# Recognizing the open face of a cold-shock protein

An exposed β-sheet poses a mixed chemical problem: a partner must cover aromatic side chains while accommodating the charges and backbone groups around them. The target here, a cold-shock protein from Rubrobacteraceae, presented such a surface to a 64-residue helical minibinder. Every structure was computed and every binding outcome inferred from those models, with nothing measured.

Target sequence: MADEPAAAEPEAGPEPGRERGRVKWFDAEKGYGFLVRPTGEDLFVHHSEVEGEASDLGPGGEVEYVVGRNDRGPNARSVRLMQ

Starting binder sequence: SKLSEEQYEVIQEAAYLYYRFLRENPDEELRRELEEMFMEILEEPYLELMERRLEEMKKKFGLN

Predicted structure:
């Protein structure tokens, strides 16, 4: 049996195809905000992509998400708050 | 209150162009000036004015 330790290192721990970053800010009234990618880039997030309660996305909160794109640039998909 | 789909699209595009400019241009005064214009877009409540501010930002900084 593989004895998997609790996920102690975010870089080694995210599920395949997902990225970990942090909430820069999220405006629950307007329904959008930005995350900070590991690269330091800001990443747009729409409230409909947030799993659970989007108002729980506070500055500095650790999140896991998929990076998507459309013709307007990159965006966050399937955003999950880790805290 | 929630924004229209078109407003979210303008905001996403503005953010993409803003970040791309920051990555390409180390001049801190230009970066601060662009950030100010970006924040004005985010603060604009009406789509038509928001779109106009995005075009002004693009023109001033040569963005596409």
């Amino acid at each position: 049996m593989a004895d998997e330790p609790a996920a102690a290192e975010p870089e080694a721990g995210p599920e395949p195809g997902r990225e970990r970053g942090r909430v820069k800010w999220f405006d629950a009234e307007k329904g959008y905000g930005f995350l900070v990618r590991p690269t330091g880039e800001d990443l747009f997030v729409h409230h409909s992509e947030v799993e659970g309660e989007a108002s729980d996305l506070g500055p500095g909160g650790e999140v896991e998400y998929v990076v998507g794109r459309n013709d307007r640039g990159p965006n966050a998909r399937s955003v999950r708050l880790m805290q | 209150s929630k924004l229209s789909e078109e407003q979210y699209e303008v905001i996403q595009e503005a953010a993409y162009l803003y970040y791309r400019f920051l990555r390409e241009n180390p001049d801190e005064e230009l970066r601060r000036e662009l950030e100010e214009m970006f924040m004005e877009i985010l603060e604009e409540p009406y789509l038509e004015l928001m779109e106009r501010r995005l075009e002004e930002m693009k023109k001033k900084f040569g963005l596409n």

In the starting model, the binder's first helix crossed target Tyr32, Phe34 and Phe44, its second helix reached target Trp25, and its N-terminal loop ran beside target Glu29. Each mutant was compared with the baseline, meaning the best design up to that point.

## The N-terminal loop and the second helix

Lys2Glu reversed a charge in the binder's N-terminal loop. The lysine had rested against target Gly31 and His47, hydrogen-bonded to the backbone of Ala28, and paired its own backbone with that of Glu29. The change left a far weaker predicted binder. Glu2 only grazed Glu29, and binder Ser1 lost its backbone pairing with that residue while gaining contact with His47. Repulsion between the glutamates probably displaced the loop.

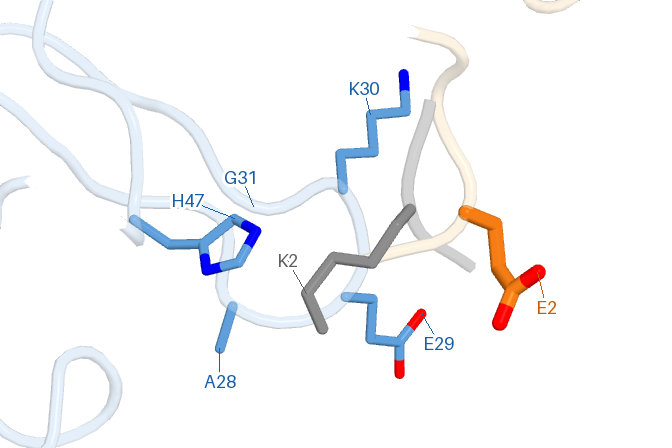
Lys2Glu beside target Glu29, Gly31 and His47, with the old side chain gray, the new one orange and target residues blue. Throughout, dashed lines are the polar contacts of just the one model drawn; a bond that most other predictions lack is treated as absent in the text.

Leu42Phe enlarged a second-helix residue that touched target Trp25 and Tyr32 and hydrogen-bonded through its backbone to Lys30. With this change, predicted binding fell sharply. The binder could no longer be placed reliably, so no contacts explained the loss, although the rigid ring may have been too bulky for the space.

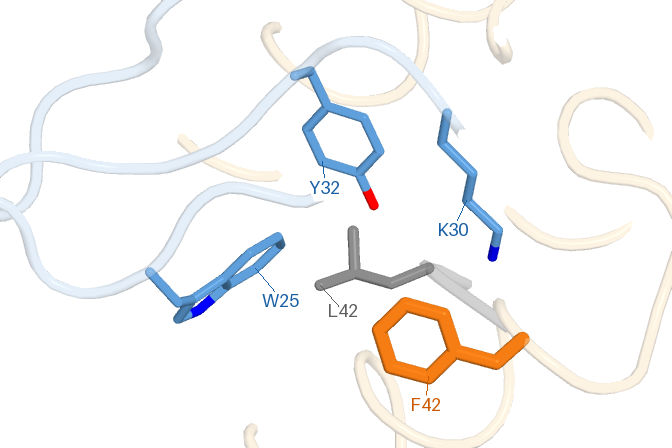
Leu42Phe, laid onto the earlier design's pose, with target Trp25, Lys30 and Tyr32.

## The middle of the first helix

Gln12His put a ring in place of a flexible amide. Binder Gln12 had lain against target Phe44 and Arg72, hydrogen-bonding to Asn70 and to the backbone of Gly73 and Pro74. When this mutant was modeled, the complex was greatly destabilized. No dependable arrangement emerged; histidine plausibly lacked the reach and geometry to reproduce those bonds.

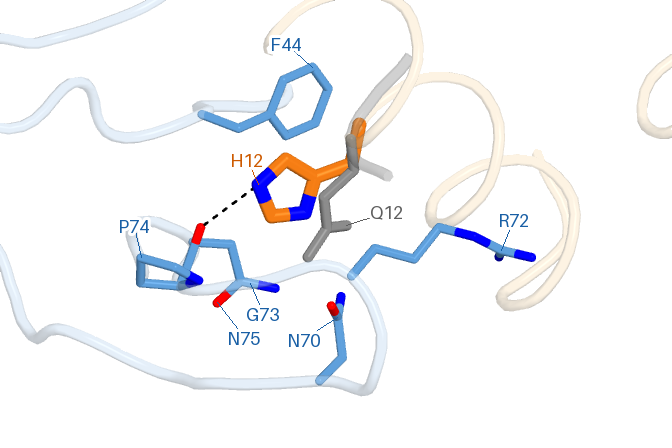
Gln12His with target Phe44, Asn70, Gly73 and Pro74.

Gln12Val exchanged the same hydrogen-bonding glutamine for a short, branched hydrocarbon. The variant looked like a much worse binder than the baseline in the prediction. Its placement was uncertain, but valine has no side-chain donor or acceptor and suits helices less well, either of which could have contributed.

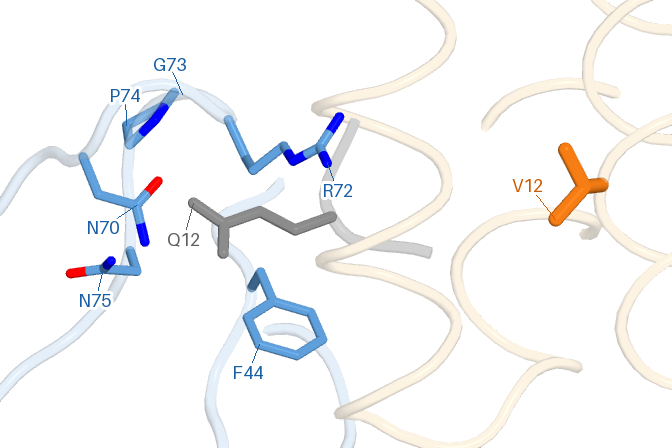
Gln12Val, superimposed on the earlier design's pose, with target Phe44, Asn70, Gly73 and Pro74.

Gln12Tyr offered an aromatic ring and a hydroxyl where glutamine had bridged target Phe44 and the loop around Gly73. It left the binder far weaker by prediction, again without a trustworthy bound structure. Together, these substitutions suggested that the site required both the length and the polar groups of glutamine. The starting design remained the baseline.

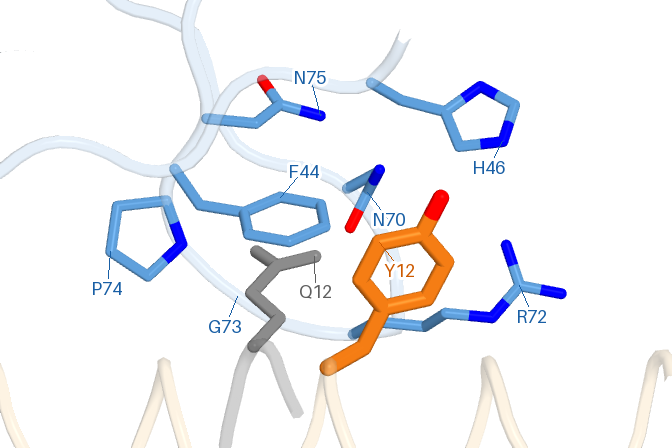
Gln12Tyr with target Phe44, His46, Asn70 and Gly73.

## Around target Gly31 and His47

Lys2Phe replaced the binder lysine that contacted target Ala28, Glu29, Gly31 and His47 with an uncharged ring. Predicted binding went up. Phe2 gave up the Ala28 hydrogen bond but kept the other contacts and added one with Lys30. A broad side chain apparently covered this patch well without disturbing the backbone pairing. This mutant became the baseline.

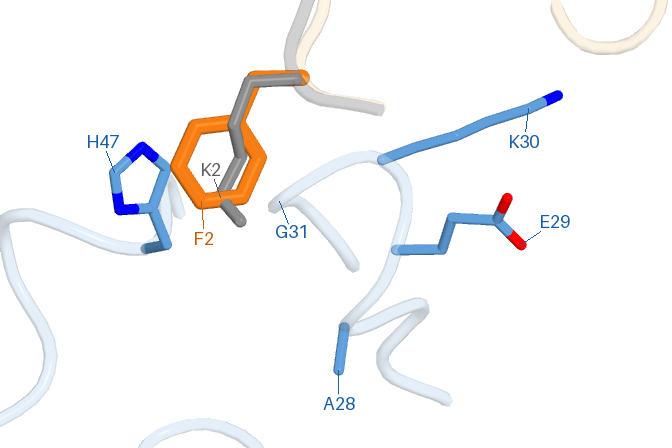
Lys2Phe with target Ala28, Glu29, Lys30, Gly31 and His47.

Tyr8Glu altered a first-helix residue that nestled among target Gly31, Tyr32, Phe44 and His46 and hydrogen-bonded to the Lys30 backbone. The modeled complex was severely destabilized, and Tyr8 was retained. The mutant's contacts could not be assigned with confidence, but a carboxylate would be costly to strip of water and a poor substitute for a ring among aromatic neighbors.

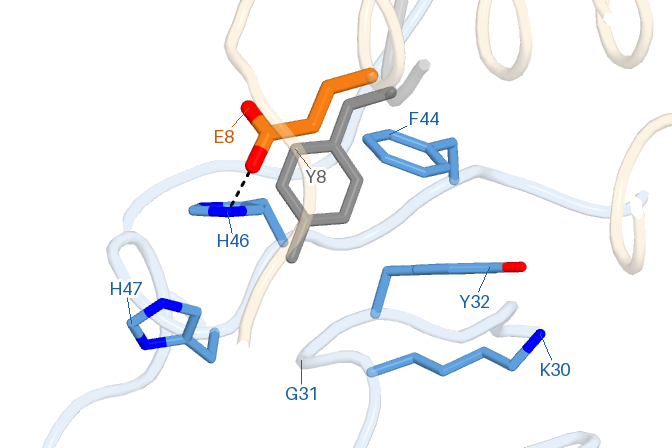
Tyr8Glu with target Lys30, Tyr32, Phe44 and His46.

## The edges of the site

Tyr19Asn shortened a first-helix residue that leaned on target Glu41 and Asp42 and hydrogen-bonded to the latter. In the model, this variant looked like a better binder than the baseline, and it was carried forward. Asn19 still touched Glu41 and now bonded to the backbone of Asp42. A compact amide may have fitted this acidic edge more comfortably than a large ring.

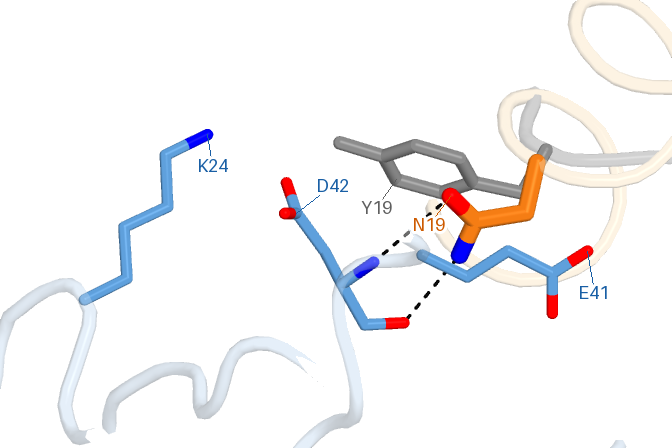
Tyr19Asn with target Lys24, Glu41 and Asp42.

Phe2Pro constrained the binder's loop where phenylalanine had covered target Lys30, Gly31 and His47 and paired with the Glu29 backbone. It left a much weaker predicted binder and was dropped. Pro2 touched only Glu29 and Lys30. Binder Ser1 traded its backbone bond to Glu29 for a hydrogen bond to His47, while binder Leu3 and Tyr8 lost contact with Lys30 and Gly31, respectively. Proline's rigidity and missing amide hydrogen likely broke the pairing and unsettled its neighbors.

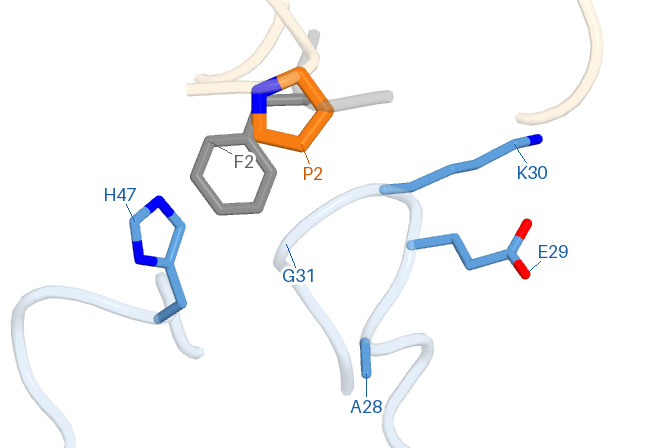
Phe2Pro with target Glu29, Lys30, Gly31 and His47.

Tyr18Lys introduced a positive charge on the first helix, where tyrosine had merely brushed target Asp42. Computed binding rose, and the change joined Lys2Phe/Tyr19Asn in the baseline. Lys18 formed a salt bridge with Asp42, which seemingly outweighed its proximity to the like charge of target Lys24.

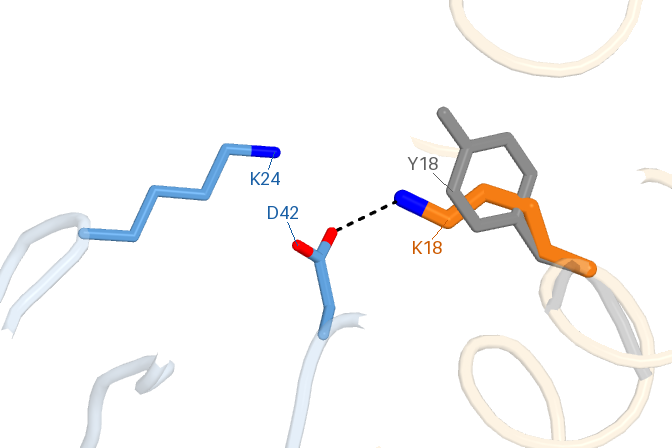
Tyr18Lys with target Lys24 and Asp42.

## Along the helical faces

Tyr16Glu placed an acid where a first-helix ring had lain against target Gly73 and Pro74. When it was modeled, the complex was essentially unaffected, and the baseline stood. Glu16 touched the same residues, suggesting that this contact did not require an aromatic group.

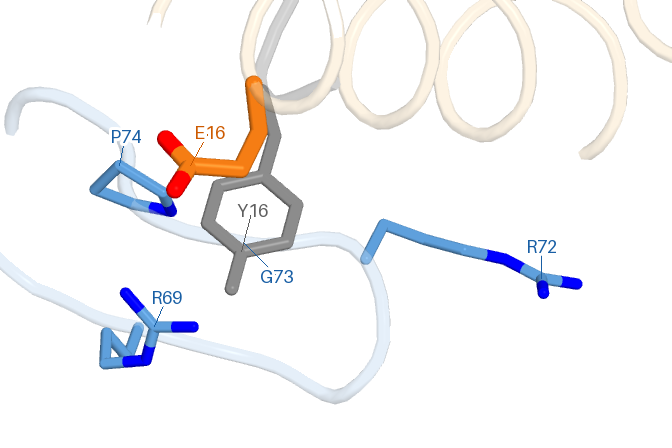
Tyr16Glu with target Arg69, Arg72, Gly73 and Pro74.

Phe38Met exchanged the second-helix ring that met target Phe34 for a flexible thioether. The variant looked neither better nor worse in predicted binding, so Phe38 stayed. Met38 preserved the contact, which probably depended on nonpolar surface more than on ring stacking.

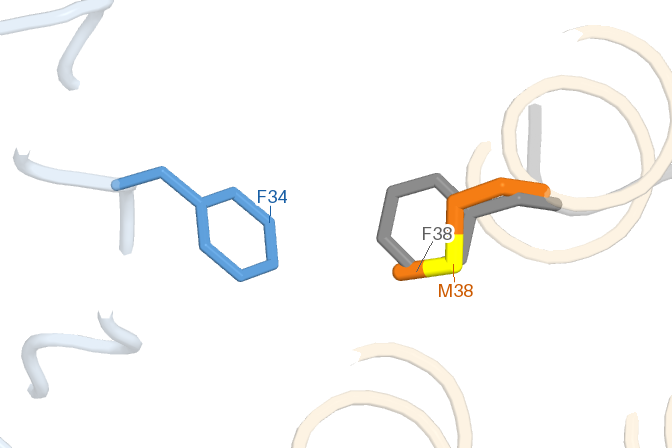
Phe38Met with target Phe34.

Asn19Arg lengthened and charged the binder residue that touched target Glu41 and bonded to the Asp42 backbone. It left the binder weaker by prediction and was not kept. Arg19 made the same kinds of contact, with no salt bridge, so the contacts did not explain the decline. The cost of ordering a long side chain was one possibility, consistent with compact asparagine also outranking tyrosine.

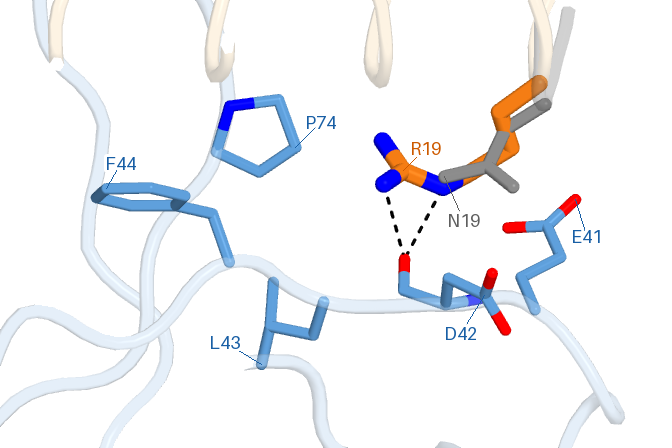
Asn19Arg with target Glu41 and Asp42.

Glu13Leu removed a first-helix charge that lay against target Arg72 and formed a salt bridge with it. Expected binding stayed about level, and the baseline was unchanged. Leu13 still touched Arg72. The lost ion pair may have been worth little, perhaps because binder Glu9 also paired with that arginine.

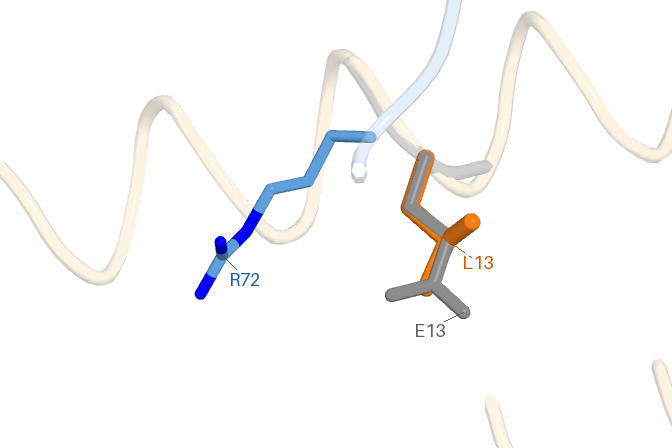
Glu13Leu with target Arg72.

## Beside the target's histidines

Phe2Arg returned a positive charge to the binder's loop, in place of the ring against target Lys30, Gly31 and His47. The modeled complex was about as stable as before, and Phe2 remained. Arg2 kept the backbone pairing with Glu29 and both touched and hydrogen-bonded to His47. Its flat guanidinium group may have stood in for a ring in a way that lysine could not.

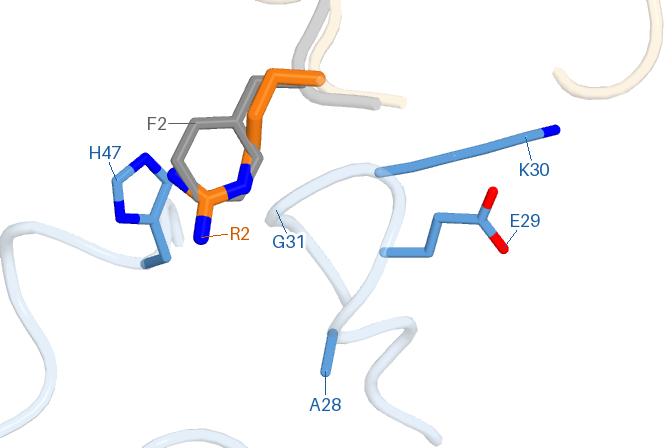
Phe2Arg with target Glu29, Lys30, Gly31 and His47.

Tyr8Trp enlarged the binder ring that sat among target Gly31, Tyr32, Phe44 and His46 and bonded to the Lys30 backbone. The variant looked comparable to the baseline in predicted binding and was not adopted. Trp8 preserved those contacts and reached His47, while binder Leu3 gained a backbone bond to Lys30. These additions brought no evident benefit; an aromatic ring bearing a hydrogen-bond donor seemed sufficient.

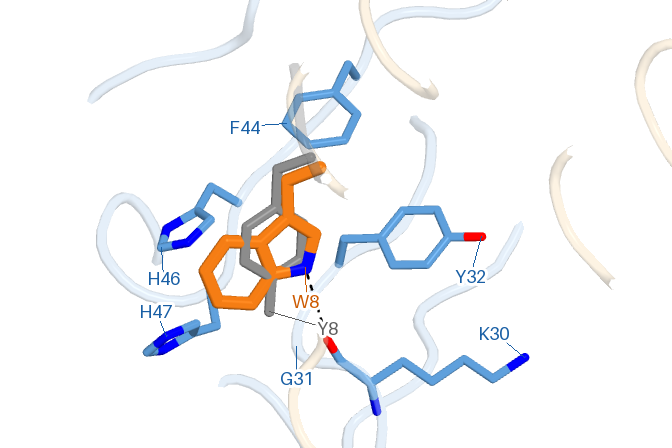
Tyr8Trp with target Lys30, Tyr32, Phe44, His46 and His47.

## The interface as a whole

The best design overall was Lys2Phe/Tyr18Lys/Tyr19Asn, which had a confidently modeled interface and was predicted to bind far better than the start.

Final binder sequence: SFLSEEQYEVIQEAAYLKNRFLRENPDEELRRELEEMFMEILEEPYLELMERRLEEMKKKFGLN

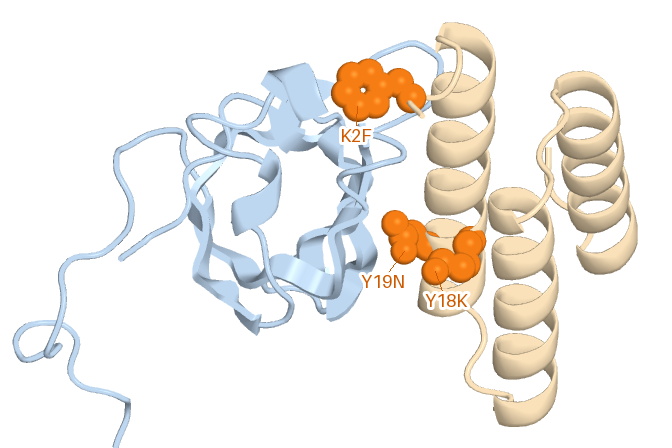
The final complex, with the target pale blue, the binder pale orange and the side chains of Lys2Phe/Tyr18Lys/Tyr19Asn as orange spheres.

The predictions favored an interface carried by binder positions 8, 12 and 42: tyrosine or tryptophan among the target's aromatics, glutamine bonding to the loop around target Gly73, and leucine against target Trp25. At the edges, they preferred phenylalanine or arginine at binder position 2 with its backbone pairing intact, lysine at 18 opposite target Asp42, and a compact amide at 19. Positions 13, 16 and 38 were more permissive, accepting leucine, glutamate and methionine, respectively.

By the same predictions, the binder residues to avoid were glutamate or proline at 2, glutamate at 8, histidine, valine or tyrosine at 12, phenylalanine at 42 and, less severely, arginine or tyrosine at 19.